Researcher: Which surface of the target, a DUF86 domain-containing protein from Chloroflexota, does this minibinder cover? These are the sequences.

Target: MGKDDTVYLHLIFDAIEQVERYTRGMSESEFLSRPMVQDAVVRQIEIIGEAAGNISVEFQGAHPKLPWAKMIGICKKIIPESFSTNLPGLWDAVQDDLPIHKLAIKNFL

Starting binder: SEEIEELEEEIEELYDLLDELRFILLVLMMKLFNLKEELAANGGGGDEEINEEIKEVKEEIAFIRGIRKSAAKRLMKVMKELAEAEKEEANN

Computed backbone of the complex, before any changes:
């Protein structure tokens, strides 16, 4: 049954788009000075990681070249790695990693 | 096809590179944090050696962030090329 997998893929896609909305037009220095935005972004990355972790083993096995481990790992690695937040790393994930994950997921929606 | 397999292999290599660079940045960020704590313990200044190390670590961070950004840009391009190649194969 792939119905739940599709739900989780949409959750990931929507969470990425929400991060994009939160950070639209923002510079890195602006992001680093905005704790409320930072917290909102962290929450969305946690949603992405949880949703990716719920993608079935069957679906993941059918698409082994996709970045499942990277998607699942993004919130586990970035958020605990902040020496208090690792805000530049979080910013880089938002600017560089999330668009890649969004493109990868779009092929299955 | 051979084109699709080559693109998939490059995507995996780029993901591995990005993860490796992320870890290097983590180590550098921790080094920077520790140096800043050491400087603060000295009253917030006056130690030229610590300040020089901070400058060097910041330069390393900027350099690695630049490499990571280039790799991410390449990965995005290769993923688009893969999607196009898969689309062409499906239409044939």
């Amino acid at each position: 049954m792939g119905k739940d997998d599709t739900v989780y893929l949409h959750l990931i896609f929507d969470a990425i788009e929400q991060v994009e909305r939160y950070t639209r037009g923002m510079s890195e220095s602006e992001f680093l000075s905005r704790p409320m935005v930072q917290d909102a972004v962290v929450r969305q990355i946690e949603i992405i990681g949880e949703a990716a972790g719920n993608i079935s083993v069957e679906f993941q096995g059918a698409h082994p070249k996709l970045p499942w481990a990277k998607m699942i790992g993004i919130c586990k690695k970035i958020i605990p790695e902040s020496f208090s937040t690792n805000l530049p790393g979080l910013w880089d994930a938002v600017q560089d990693d999330l668009p890649i994950h969004k493109l990868a997921i779009k092929n299955f929606l | 096809s051979e084109e699709i397999e080559e693109l998939e292999e490059e995507i995996e290599e780029l993901y591995d590179l990005l993860d490796e660079l992320r870890f290097i940045l983590l180590v550098l960020m921790m080094k920077l944090f520790n140096l800043k704590e050491e400087l603060a313990a000295n009253g917030g200044g006056g130690d030229e050696e610590i300040n020089e190390e901070i400058k060097e670590v910041k330069e390393e961070i900027a350099f690695i962030r630049g490499i990571r950004k280039s790799a991410a840009k390449r990965l995005m391009k290769v993923m688009k090329e893969l999607a196009e190649a898969e689309k062409e194969e499906a239409n044939n």

Modeller: The binder's two helices lie across a mostly helical face. On the target, Pro67, Pro99, Ile100, Leu103 and Ala104 offer nonpolar surface, Glu28, Asp92, Asp96 and Asp97 supply negative charge, and Lys65, Lys70 and Lys77 supply positive charge. All structures here are modelled, and every verdict on binding is a prediction drawn from them, with nothing measured. Each variant is compared with the parent sequence, the best design so far.

Researcher: What does Phe33His do? The binder's Phe33, in the first helix, has no consistent contact with the target.

Modeller: Predicted affinity is essentially unchanged, so the parent sequence stays. His33 reaches the target's Thr85, and the binder's Arg68 adds contact with Asp92 and a salt bridge to Asp96, without evident benefit.

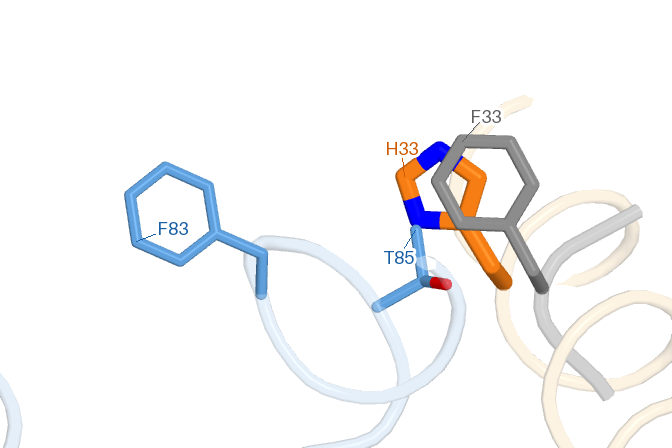
Phe33His near the target's Phe83 and Thr85, with the old side chain gray, the new one orange and target residues blue. Throughout, dashed lines are the polar contacts of just the one model drawn; the text follows the consensus of the predictions, so the two can differ.

Researcher: In the binder's second helix, Arg65 forms salt bridges with the target's Glu28 and Asp92. What about Arg65Lys?

Modeller: That is computed to be strongly unfavorable, and no reliable binding arrangement emerges. Lysine keeps the charge, but it is shorter and lacks arginine's broad guanidinium group, which may be needed to span both carboxylates.

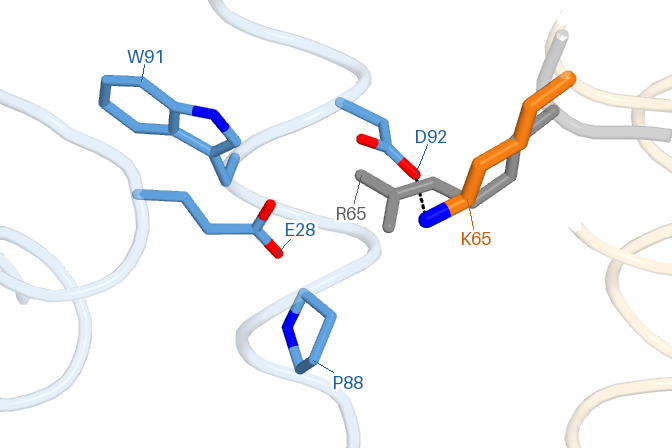
Arg65Lys with the target's Glu28, Pro88, Trp91 and Asp92.

Researcher: And Ala72Asp, further along that helix, where the alanine rests against the target's Asp96?

Modeller: It comes out far behind in the prediction, with the binder's placement uncertain. A carboxylate beside Asp96 would plausibly be repelled, and it also needs more room than a methyl group.

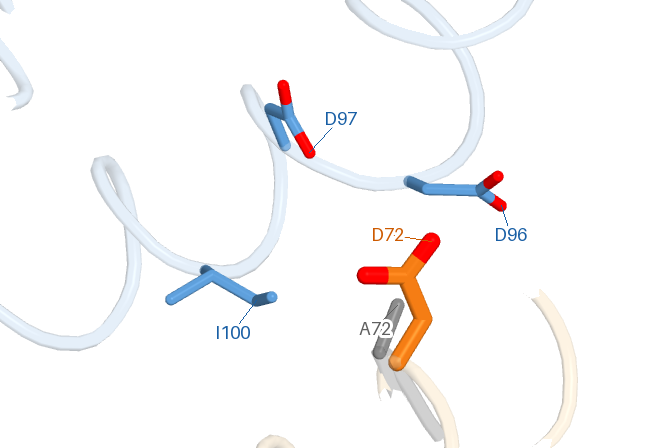
Ala72Asp laid onto the earlier design's pose, with the target's Asp96, Asp97 and Ile100.

Researcher: How does Arg65Trp fare, replacing the arginine that links the target's Glu28 and Asp92?

Modeller: Predicted affinity is much lower, and the model cannot settle on a pose. A bulky, neutral indole forms no salt bridges, which probably leaves those acids without a partner.

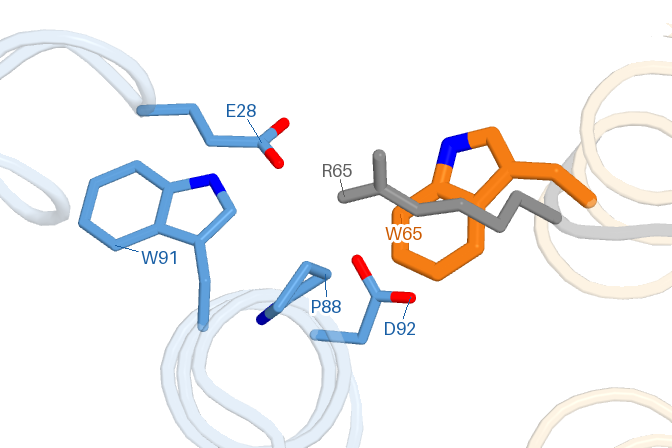
Arg65Trp laid onto the earlier design's pose, with the target's Glu28, Pro88, Trp91 and Asp92.

Researcher: The binder's Leu75, in the second helix, lies against the target's Ile100. What happens with Leu75Tyr?

Modeller: It is predicted to destabilize the complex severely. There is no trustworthy pose to inspect, but a long, rigid ring with a polar tip may not fit the space beside Ile100.

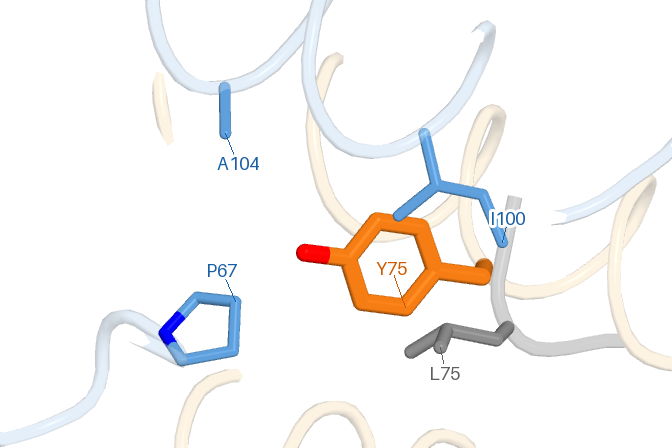
Leu75Tyr with the target's Pro67, Ile100 and Ala104.

Researcher: And Leu75Glu, at that same contact with Ile100?

Modeller: This variant also falls far behind in the prediction, with its docking in doubt. Pressing a charge against a hydrocarbon side chain would strip away water and offer nothing in return, a likely cause.

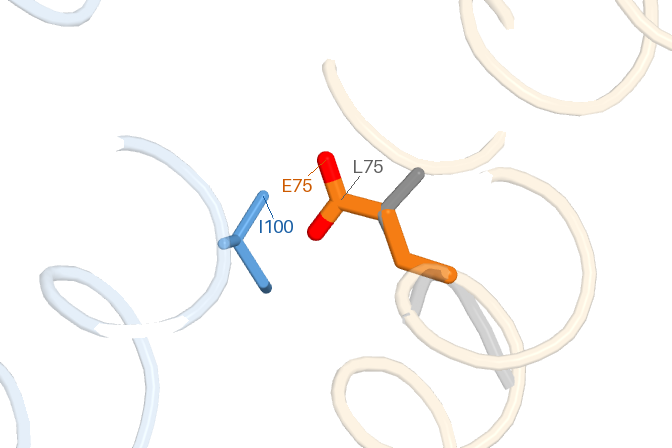
Leu75Glu laid onto the earlier design's pose, with the target's Ile100.

Researcher: What about Phe33Trp, where the binder's phenylalanine makes no lasting target contact?

Modeller: The mutation is computed to be unfavorable. Trp33 finds no steady partner either. Elsewhere, the binder's Asp19 gains a salt bridge to the target's Lys70, while its Glu8 loses contact with Lys65. These distant shifts do not clearly explain the result.

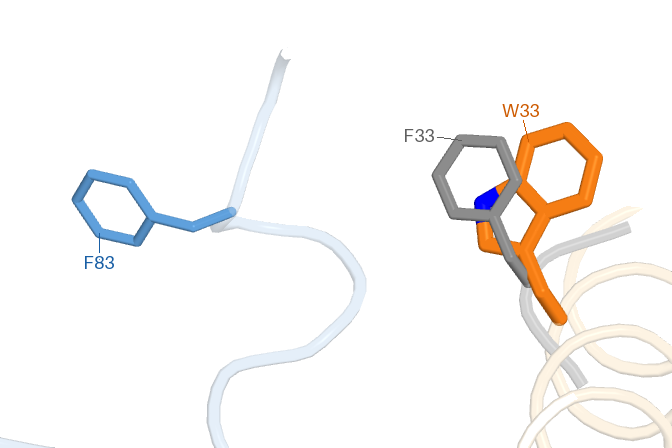
Phe33Trp with the target's Phe83.

Researcher: The binder's Met29, in the first helix, touches the target's Pro88. How does Met29Leu do?

Modeller: Predicted affinity drops sharply, and the complex has no dependable geometry. Both residues are nonpolar, so shape is the likelier issue: slender, flexible methionine may settle against the proline where branched leucine cannot.

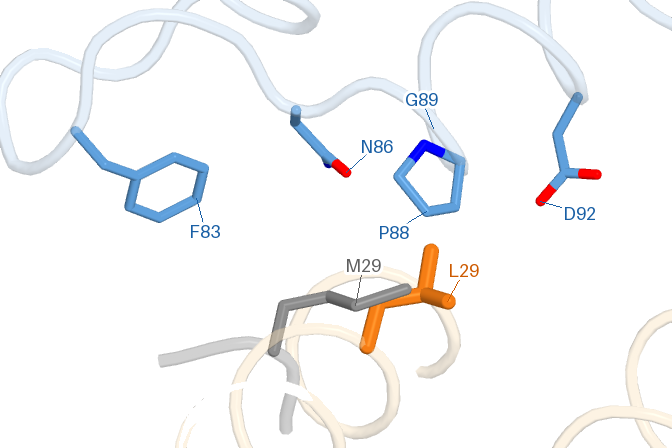
Met29Leu with the target's Phe83, Asn86, Pro88, Gly89 and Asp92.

Researcher: Earlier in that helix, Tyr15 lies over the target's Pro67, Lys70 and Ile100. What does Tyr15Asn do?

Modeller: It is computed to be highly unfavorable, leaving the binding mode unresolved. Asparagine brings a polar amide to a largely nonpolar spot and is a poor helix former, and either could contribute.

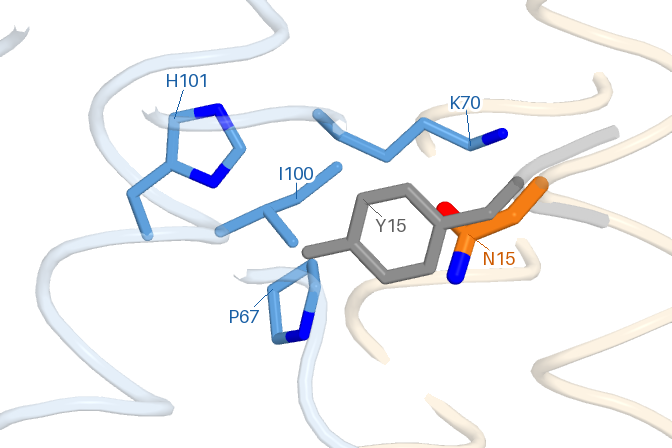
Tyr15Asn laid onto the earlier design's pose, with the target's Pro67, Lys70, Ile100 and His101.

Researcher: What is the prediction for Arg65Tyr, at the binder's salt bridges to Glu28 and Asp92?

Modeller: The variant comes out far behind, again without a credible pose. A hydroxyl can donate a hydrogen bond but carries no charge. Together with lysine and tryptophan, this suggests the site needs both arginine's charge and its shape.

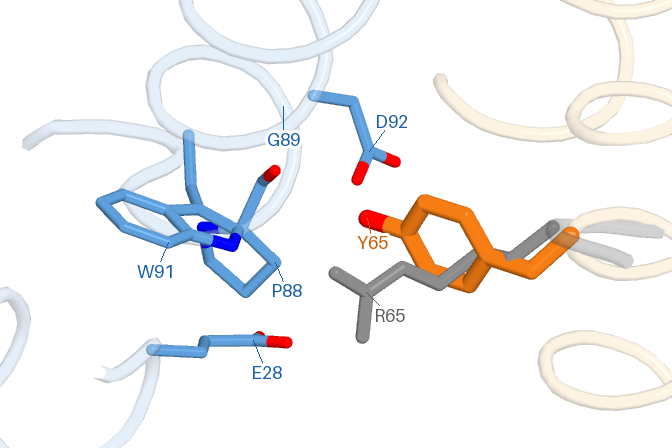
Arg65Tyr laid onto the earlier design's pose, with the target's Glu28, Pro88, Gly89, Trp91 and Asp92.

Researcher: The binder's Met79, in the second helix, contacts the target's Ile100, Leu103 and Ala104. What about Met79Ile?

Modeller: It is predicted to stabilize the complex, and this variant becomes the parent sequence. Ile79 rests on Leu103 alone, and the binder's Glu86 picks up contact with the target's Lys65. A stiffer nonpolar side chain may lose less freedom on binding, though the contacts themselves do not explain the gain.

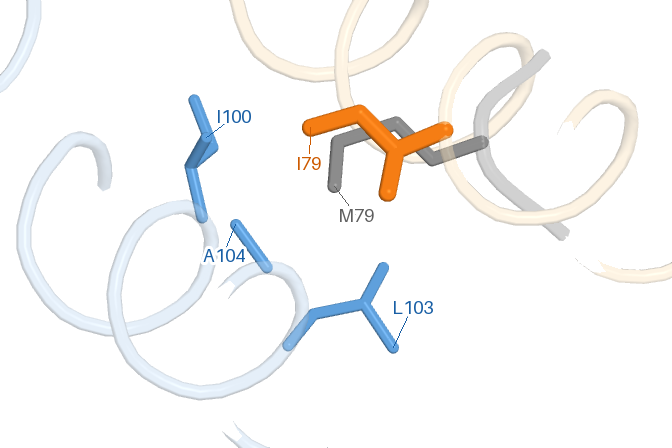
Met79Ile with the target's Ile100, Leu103 and Ala104.

Researcher: In this parent sequence, the binder's Phe33 touches the target's Thr85. What does Phe33Glu do?

Modeller: It comes out level in the prediction and is not kept. Glu33 only grazes Thr85. The position seems peripheral, able to take histidine or a charge, although tryptophan shows that it is not entirely free.

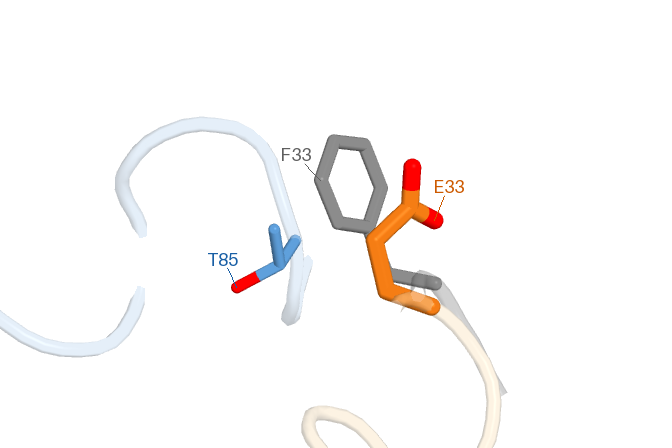
Phe33Glu with the target's Thr85.

Researcher: The binder's Glu12, in the first helix, now lies against the target's Lys70 and forms a salt bridge with it. And Glu12Asn?

Modeller: Predicted affinity holds about steady, so Glu12 stays. Asn12 hydrogen-bonds to Lys70 and touches Pro67, while the binder's Asp16 loses its contact with Lys70. The new interactions may offset the lost ones, or the salt bridge may be worth little.

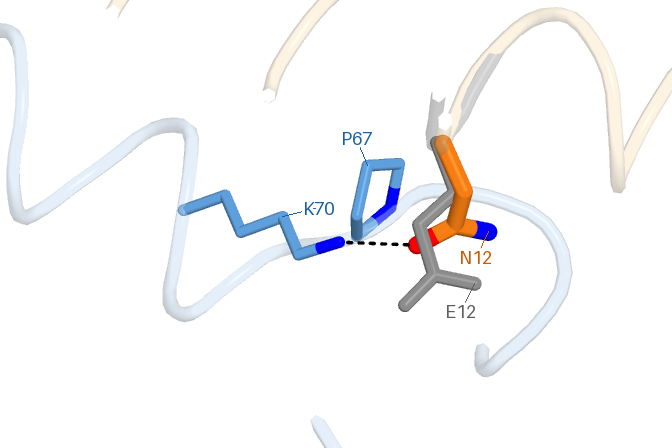
Glu12Asn with the target's Pro67 and Lys70.

Researcher: Arg22, in the binder's first helix, touches the target's Lys77 and Glu81, forming a salt bridge with the glutamate while close to the lysine's like charge. How does Arg22Phe fare?

Modeller: Predicted affinity is higher, and the mutation joins Met79Ile in the parent sequence. The pose shifts, and Phe22 settles against the target's Ile78, Gly89 and Ala93. The binder's Leu25 gains contact with Asp92, Leu26 with Lys77, and Met29 with Gly89. Meanwhile its Ile11 leaves Pro67, and Glu12 parts from Lys70. Covering nonpolar surface and removing the repulsion from Lys77 probably outweigh the lost salt bridges.

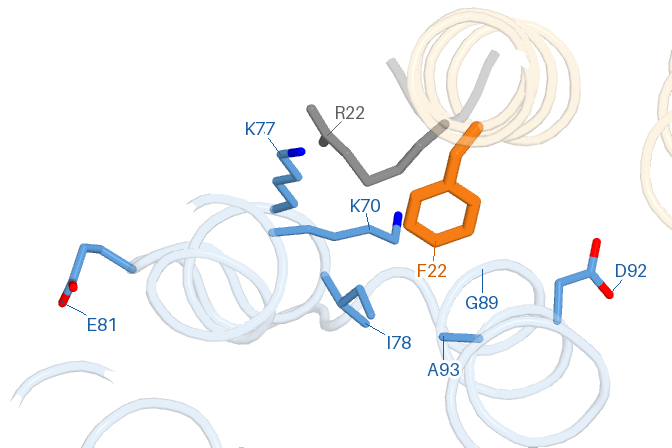
Arg22Phe with the target's Lys70, Lys77, Ile78, Glu81, Gly89, Asp92 and Ala93.

Researcher: What about Leu32Val? This leucine in the binder's first helix has no regular partner on the target.

Modeller: The change is computed to be neutral and is not carried forward. Val32 also stays clear of the target, which probably explains the indifference. The binder's Leu25 loses contact with Asp92 at no apparent cost.

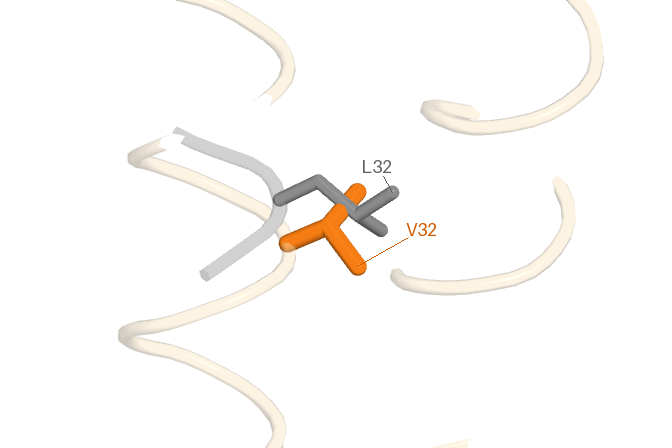
Leu32Val, with no target residue close enough to be drawn.

Researcher: The binder's Leu75 still sits against the target's Ile100. What does Leu75Val do?

Modeller: It comes out neither ahead nor behind in the prediction, so leucine remains. Val75 keeps the Ile100 contact. Set beside tyrosine and glutamate, this suggests a need for a modest aliphatic side chain, although those variants had an earlier parent sequence.

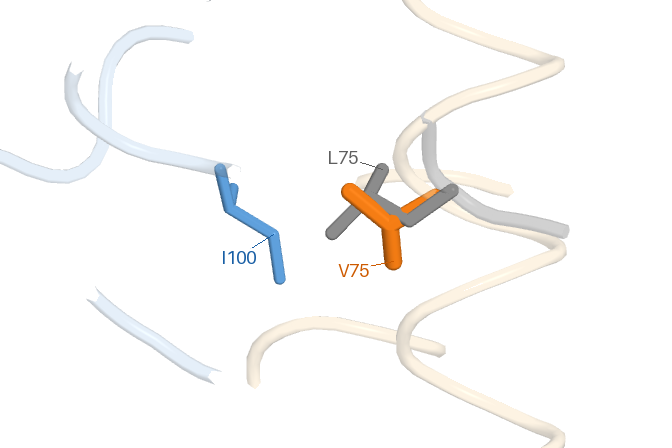
Leu75Val with the target's Ile100.

Researcher: And Tyr15Ala, with the binder's tyrosine now touching the target's Pro67 and Ile100?

Modeller: Predicted affinity is about the same, and the parent sequence is retained. Ala15 touches Lys70 instead, so the ring appears dispensable here. Asparagine's large penalty may reflect its polarity or weak helix preference more than the missing ring. Alternatively, the mutations adopted since then may make this position matter less.

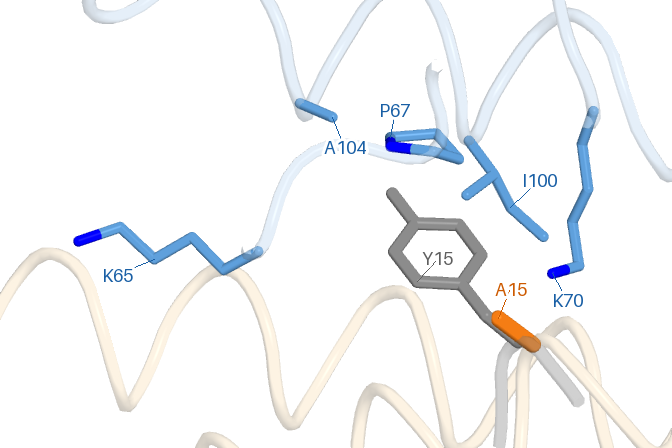
Tyr15Ala with the target's Lys65, Pro67, Lys70, Ile100 and Ala104.

Researcher: Which design is best overall?

Modeller: Arg22Phe/Met79Ile comes out far ahead of the starting binder in the prediction, with a confidently modelled interface.

Final binder: SEEIEELEEEIEELYDLLDELFFILLVLMMKLFNLKEELAANGGGGDEEINEEIKEVKEEIAFIRGIRKSAAKRLMKVIKELAEAEKEEANN

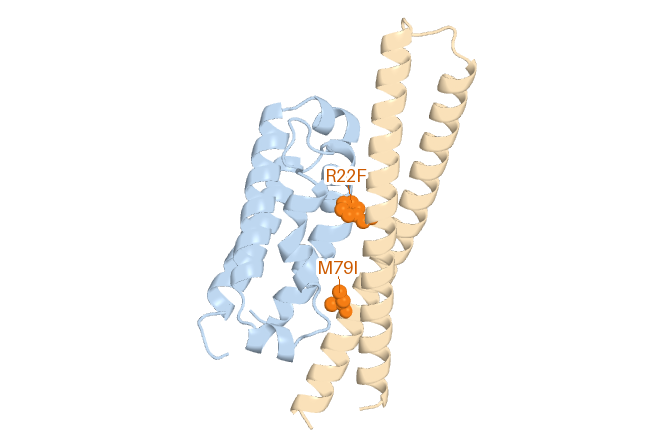
The whole final complex, with the target pale blue, the binder pale orange and the side chains that differ from the start as orange spheres.

Researcher: What does this target want from a binder?

Modeller: The predictions favor nonpolar contacts along both helices, together with a precisely matched charge. In the binder's first helix, that means phenylalanine at 22, against the target's Ile78, Gly89 and Ala93, and methionine at 29, against Asn86, Pro88 and Gly89. In the second, it means leucine or valine at 75, against Ile100, and isoleucine at 79, against Leu103 and Ala104. Position 65 needs arginine to bridge the target's Glu28 and Asp92.

The binder's Asp19, Arg68 and Lys69 pair with the target's Lys77, Asp97 and Asp96, and its Met76 covers Pro99, Ile100 and Leu103, but no variant tests their importance. Binder positions 12, 32 and 33 allow some latitude, and 15 accepts alanine in the final design.

The predictions argue against lysine or aromatic rings at 65, aspartate at 72 beside the target's Asp96, and tyrosine or glutamate at 75. They also disfavor leucine at 29, asparagine at 15 and, less severely, tryptophan at 33.